Variants of a minibinder against an HPr domain-containing protein

Target, an HPr domain-containing protein from Eubacteriales: MRSCKVQVKNPTGLHLRPAGNLCKEALKYKSMVTFNFNGGTANAKSVLSVLGACVKCGDEIELVCEGEDEEKALETLTSFIESGLGE

Starting minibinder, 92 residues: SATYEDLVEFAEIIAMAFGAPEPAKKFLKELEENINNREILLEKFKEFLKEAAEVYKKNGGTLSEATLERIVKNIKGQFADLLQAYEEAQNN

Computed backbone of the complex, before any changes:
Amino acid sequence: MRSCKVQVKNPTGLHLRPAGNLCKEALKYKSMVTFNFNGGTANAKSVLSVLGACVKCGDEIELVCEGEDEEKALETLTSFIESGLGE
Amino acid sequence: SATYEDLVEFAEIIAMAFGAPEPAKKFLKELEENINNREILLEKFKEFLKEAAEVYKKNGGTLSEATLERIVKNIKGQFADLLQAYEEAQNN
Repeated sequence: MRSCKVQVKNPTGLHLRPAGNLCKEALKYKSMVTFNFNGGTANAKSVLSVLGACVKCGDEIELVCEGEDEEKALETLTSFIESGLGE
Repeated sequence: SATYEDLVEFAEIIAMAFGAPEPAKKFLKELEENINNREILLEKFKEFLKEAAEVYKKNGGTLSEATLERIVKNIKGQFADLLQAYEEAQNN
């Protein structure tokens, strides 16, 4: 299991479109991909779960990857989040 | 700047996320017919989300009612912001 704290910089936070982009990228990995925020856990492979976390611009989340490709998943997804999730 | 295609894509993502293609088709017709009436579009979008949430729950969706309500509130705000951006692009 690997984890990393990362800041969401999207002006609208984890808006429907950036949430969809995160989910699409997370689905490329065999590892479980979740994140912790505000005392809850969200499944990054579910758009509704990500939206349910209500992450806003500037919020920090703890991305958690667990599985055979956990290190690559964490590295790629952390970079993707920091780059604005395709926005 | 936001385009008409961005508004359509937003509704299509919702259809996929909730498993609700028929409410989305209905909304897309309203979007086309009412593109110049912000108040009507916001009301029709609210109806669309209500219908999509009902489909999600009926089809065995597992999110709690409280979580689903929070998601729906967030999505309504996001659409309002996107529609505002579209309207501003039309006025430039």

All structures and outcomes described here were predicted by computation, and none was measured.

The site was largely helical, with exposed leucines and a charged residue, R17. In the starting binder, D6 and E9 formed salt bridges with target R17, while F10, I13 and I14 surrounded target L16. Binder A17, F18, Y56, L63 and I71 gathered around target L48, and binder Q78 hydrogen-bonded to target H15 and the L16 backbone. Each mutant was made from, and compared with, the best design so far, called the parent.

The predicted grip of the F18Y/L63V mutant on the target loosened. Both original residues had rested against target L48, and the mutant could not be placed reliably. The added hydroxyl or the shorter loop side chain may have suited that leucine poorly, but their effects were not separable.

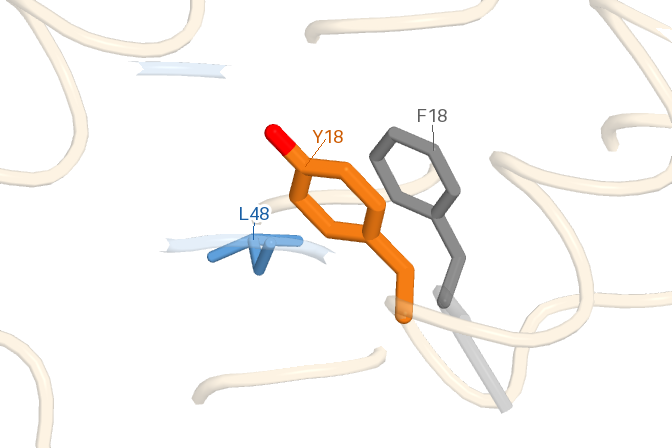
F18Y beside target L48, with the old side chain gray, the new one orange and the target residue blue. These views use one predicted model apiece and draw its polar contacts as dashes; only those that persist from model to model count as bonds in the text.

The computed consequence of E33K with L63M was strengthened binding, and both changes were carried forward. Binder position 33, in helix 2, had no stable target contact before or after, while loop residue M63 met target L48 as the leucine had. Binder I13 gained contact with target R17. Neither change could be credited alone.

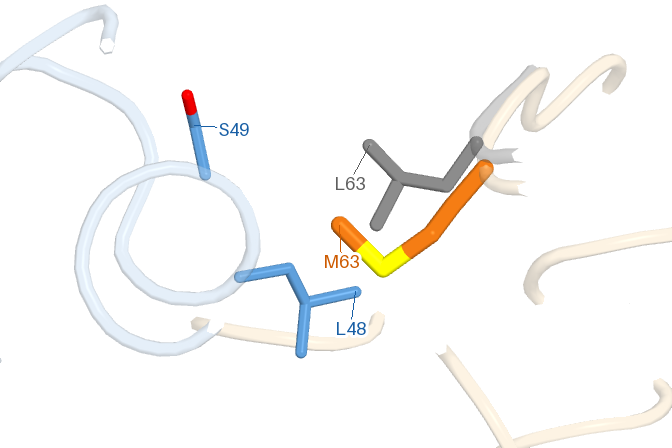
L63M beside target L48 and S49.

Q78I was predicted to strongly disfavor complex formation. The helix 4 glutamine had touched target H15 and hydrogen-bonded to the L16 backbone, whereas the mutant had no dependable bound arrangement. An isoleucine side chain cannot make that bond, which probably explained the loss.

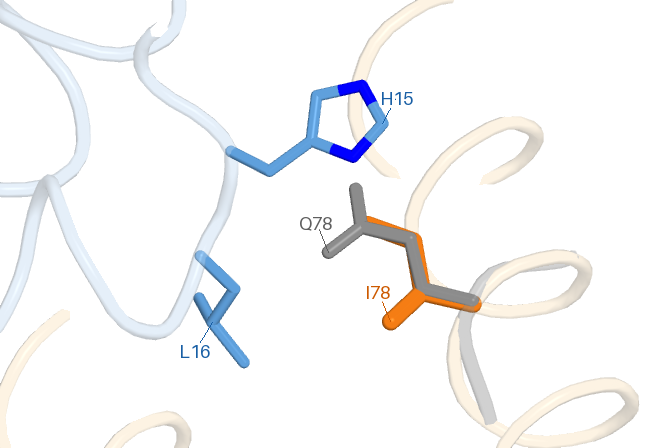
Q78I laid onto the parent's pose, with target H15 and L16.

With I71N installed, the design was modelled as an inferior binder. I71, in helix 4, had leaned on target L51, but asparagine only grazed L48 and G52. A small polar group presumably covered this hydrophobic patch poorly.

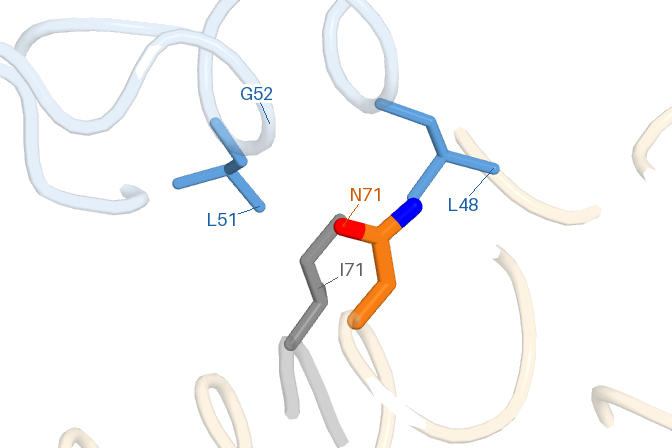
I71N with target L48, L51 and G52.

Under F45M, the predicted interface became far stronger, and this mutant became the parent. Neither side chain at this helix 3 position steadily touched the target, although binder M16 gained contact with target G20. Repacking within the binder was a possible cause, but the contacts did not explain so large a gain.

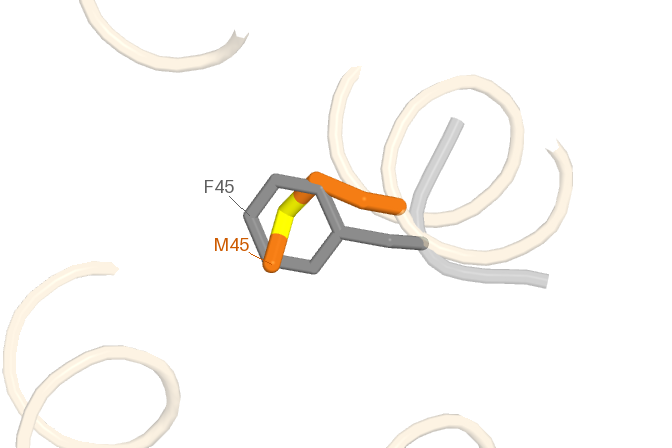
F45M, with no target residue near enough to draw.

The modelled grip of the I14A mutant loosened. The helix 1 isoleucine had pressed against target L16, which alanine scarcely reached, suggesting that this position needed more nonpolar bulk.

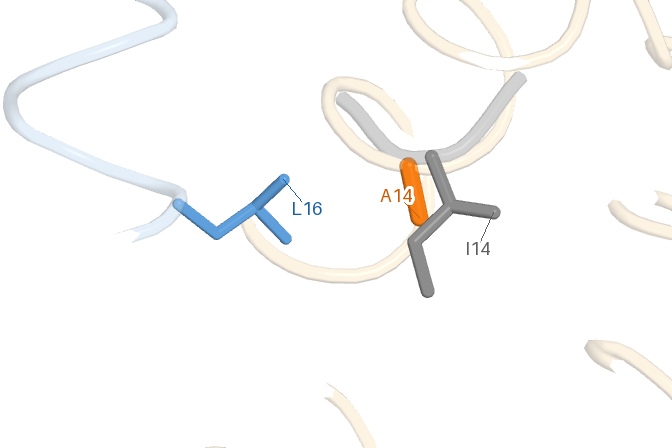
I14A beside target L16.

The predicted consequence of I71F was weakened binding. The ring kept the contact with target L51 and added L48 and G52, while binder I13 and L82 picked up target G20 and R17, respectively. The broader contact did not account for the decline. Taken with I71N, it suggested a need for both hydrophobicity and a fitting shape.

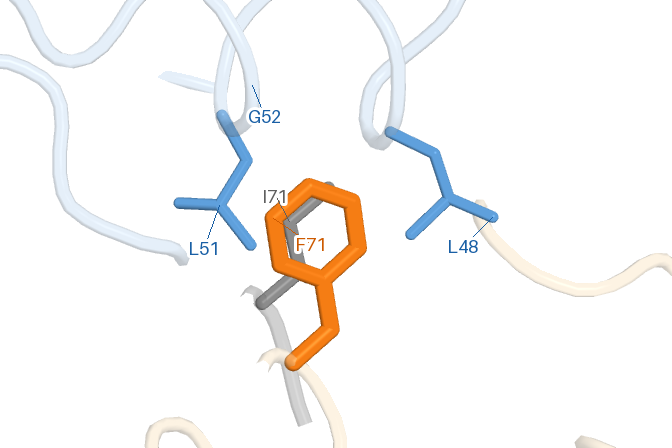
I71F with target L48, L51 and G52.

F18I was expected to disfavor complex formation by a wide margin. This helix 1 position lost its hold on target L48, and binder F10, M16 and I71 parted from target R17, G20 and L51, respectively. The phenyl ring's reach appeared to help seat the whole interface.

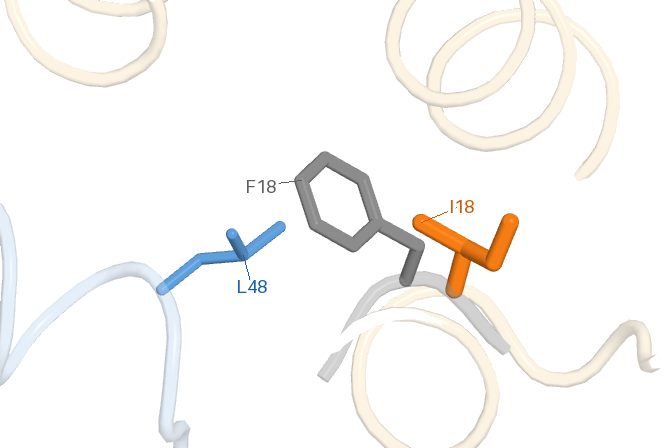
F18I beside target L48.

With Q78E installed, the design was predicted to be a superior binder and became the parent. Glutamate kept both the contact with target H15 and the hydrogen bond to the L16 backbone. The gain may therefore have been electrostatic: a carboxylate suits the backbone amides at the start of a helix, and the target's positive R17 lay nearby.

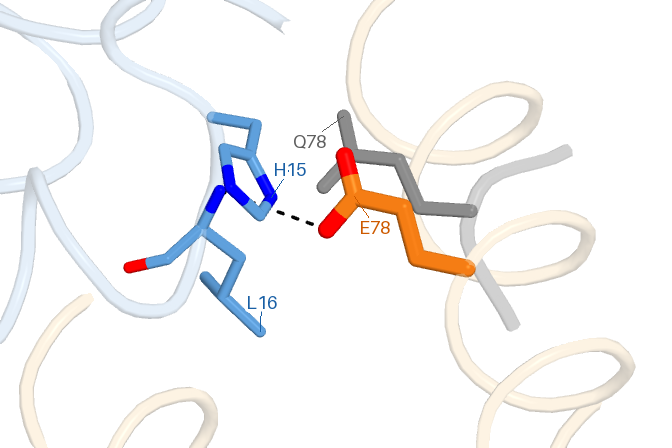
Q78E with target H15 and L16.

Under K76P, the computed interface became stronger, and the change was kept. Neither residue at this helix 4 position made lasting target contact. Binder E78 gained packing against target L16 and a hydrogen bond to the R17 backbone, while binder D6 lost packing against R17. Proline usually disturbs helices and might have shifted E78, but the cause remained uncertain.

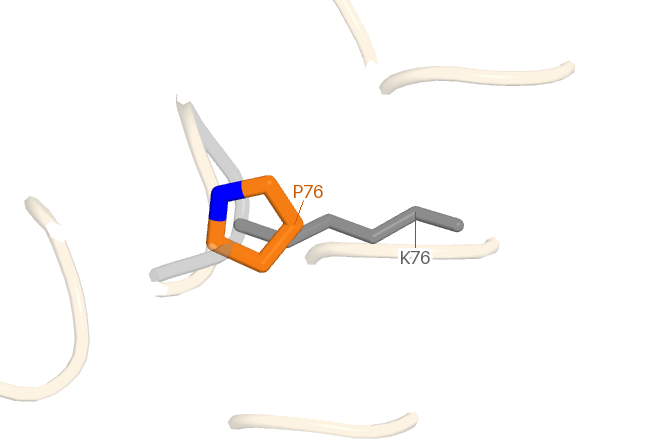
K76P, with no target residue near enough to draw.

The predicted grip of the T62S mutant neither tightened nor loosened, and the parent was retained. This loop position did not steadily engage the target with either residue. The two contacts newly gained by binder E78 disappeared, suggesting that their loss alone cost little.

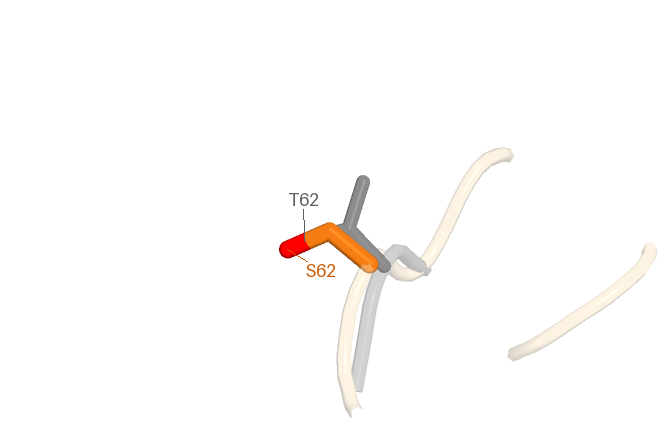
T62S, with no target residue near enough to draw.

The modelled consequence of M16L was preserved binding, and the change was not kept. The binder's helix 1 methionine had lain against target C23 and K24, whereas leucine met target V47. The same two E78 contacts lapsed. One nonpolar contact apparently substituted for another.

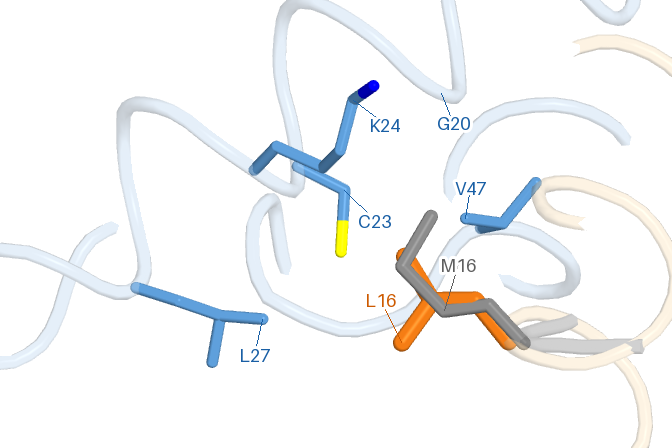
M16L with target G20, C23, K24, L27 and V47.

L82R was predicted to disfavor complex formation severely. The helix 4 leucine had rested on target R17. Arginine still touched it and formed a salt bridge with target E87, but brought two positive charges together. Binder F10 lost target R17, and the two E78 contacts again lapsed. Repulsion probably outweighed the new bridge.

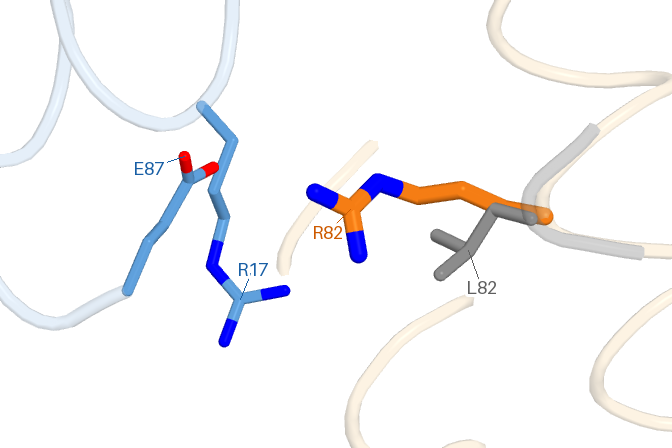
L82R with target R17 and E87.

With M63F installed, the design was expected to be an inferior binder. The loop residue kept target L48 and added S49, and binder I71 reached target G52, while E78 lost the same pair of contacts. These shifts offered no clear explanation, though a rigid ring may have fitted less well than flexible methionine.

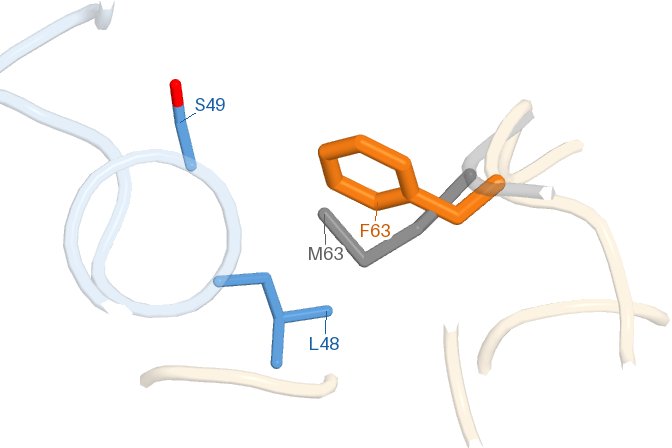
M63F beside target L48 and S49.

Under I13N, the predicted interface became far weaker. The helix 1 isoleucine had covered target L16 and G20; asparagine kept L16, left G20 and hydrogen-bonded to K24. Binder F10, M16 and I75 lost target R17, C23 and L16, respectively, although binder M16 and L68 gained target V47 and L48. The new bond seemingly could not repay the disrupted hydrophobic packing.

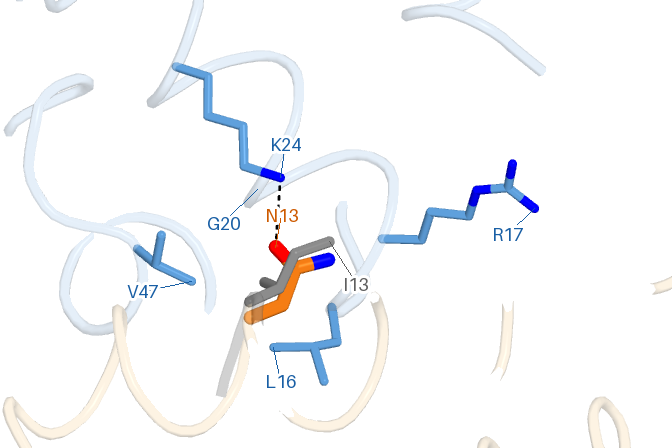
I13N with target L16, R17, G20, K24 and V47.

The computed grip of the Y56R mutant loosened. Both residues at this helix 3 position touched target L48. Binder L68 and I71 gained target L48 and G52, respectively, and E78 again lost its two added contacts. A charged side chain was plausibly a poorer neighbor for the leucine than an aromatic ring.

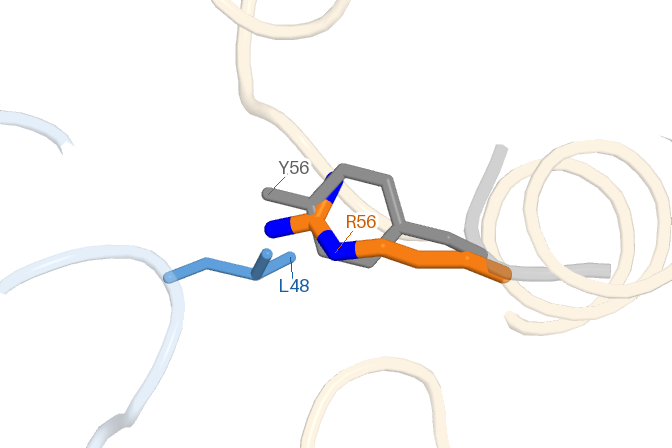
Y56R beside target L48.

The best design overall carried E33K, F45M, L63M, K76P and Q78E. It was predicted to bind far better than the starting binder, with a confidently modelled interface.

Final sequence: SATYEDLVEFAEIIAMAFGAPEPAKKFLKELEKNINNREILLEKMKEFLKEAAEVYKKNGGTMSEATLERIVKNIPGEFADLLQAYEEAQNN

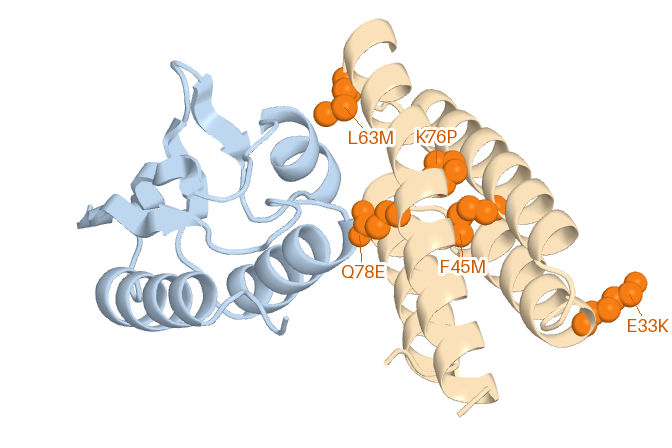
The final complex, with the target pale blue, the binder pale orange and side chains differing from the start as orange spheres.

The predictions favored well-fitted hydrophobic cover for two target leucines. At target L16, this meant binder F10, I13, I14 and I75, with isoleucine preferred over a polar residue at 13 and a small one at 14. Around target L48, it meant binder A17, aromatic F18 and Y56, methionine over phenylalanine at 63, and isoleucine at 71, which also reached target L51. Binder position 16 accepted either methionine or leucine.

Near target R17, the predictions favored acidic and nonpolar partners: binder D6 and E9 for salt bridges, L82 for packing, and E78 for hydrogen bonds to the target backbone at L16 and R17. They also favored binder M45 and P76, neither in steady target contact. They disfavored positive charge beside target R17, loss of hydrogen bonding at binder position 78, shortened or polar side chains over the target leucines, and aromatic rings at binder positions 63 and 71, even when those rings touched more of the target.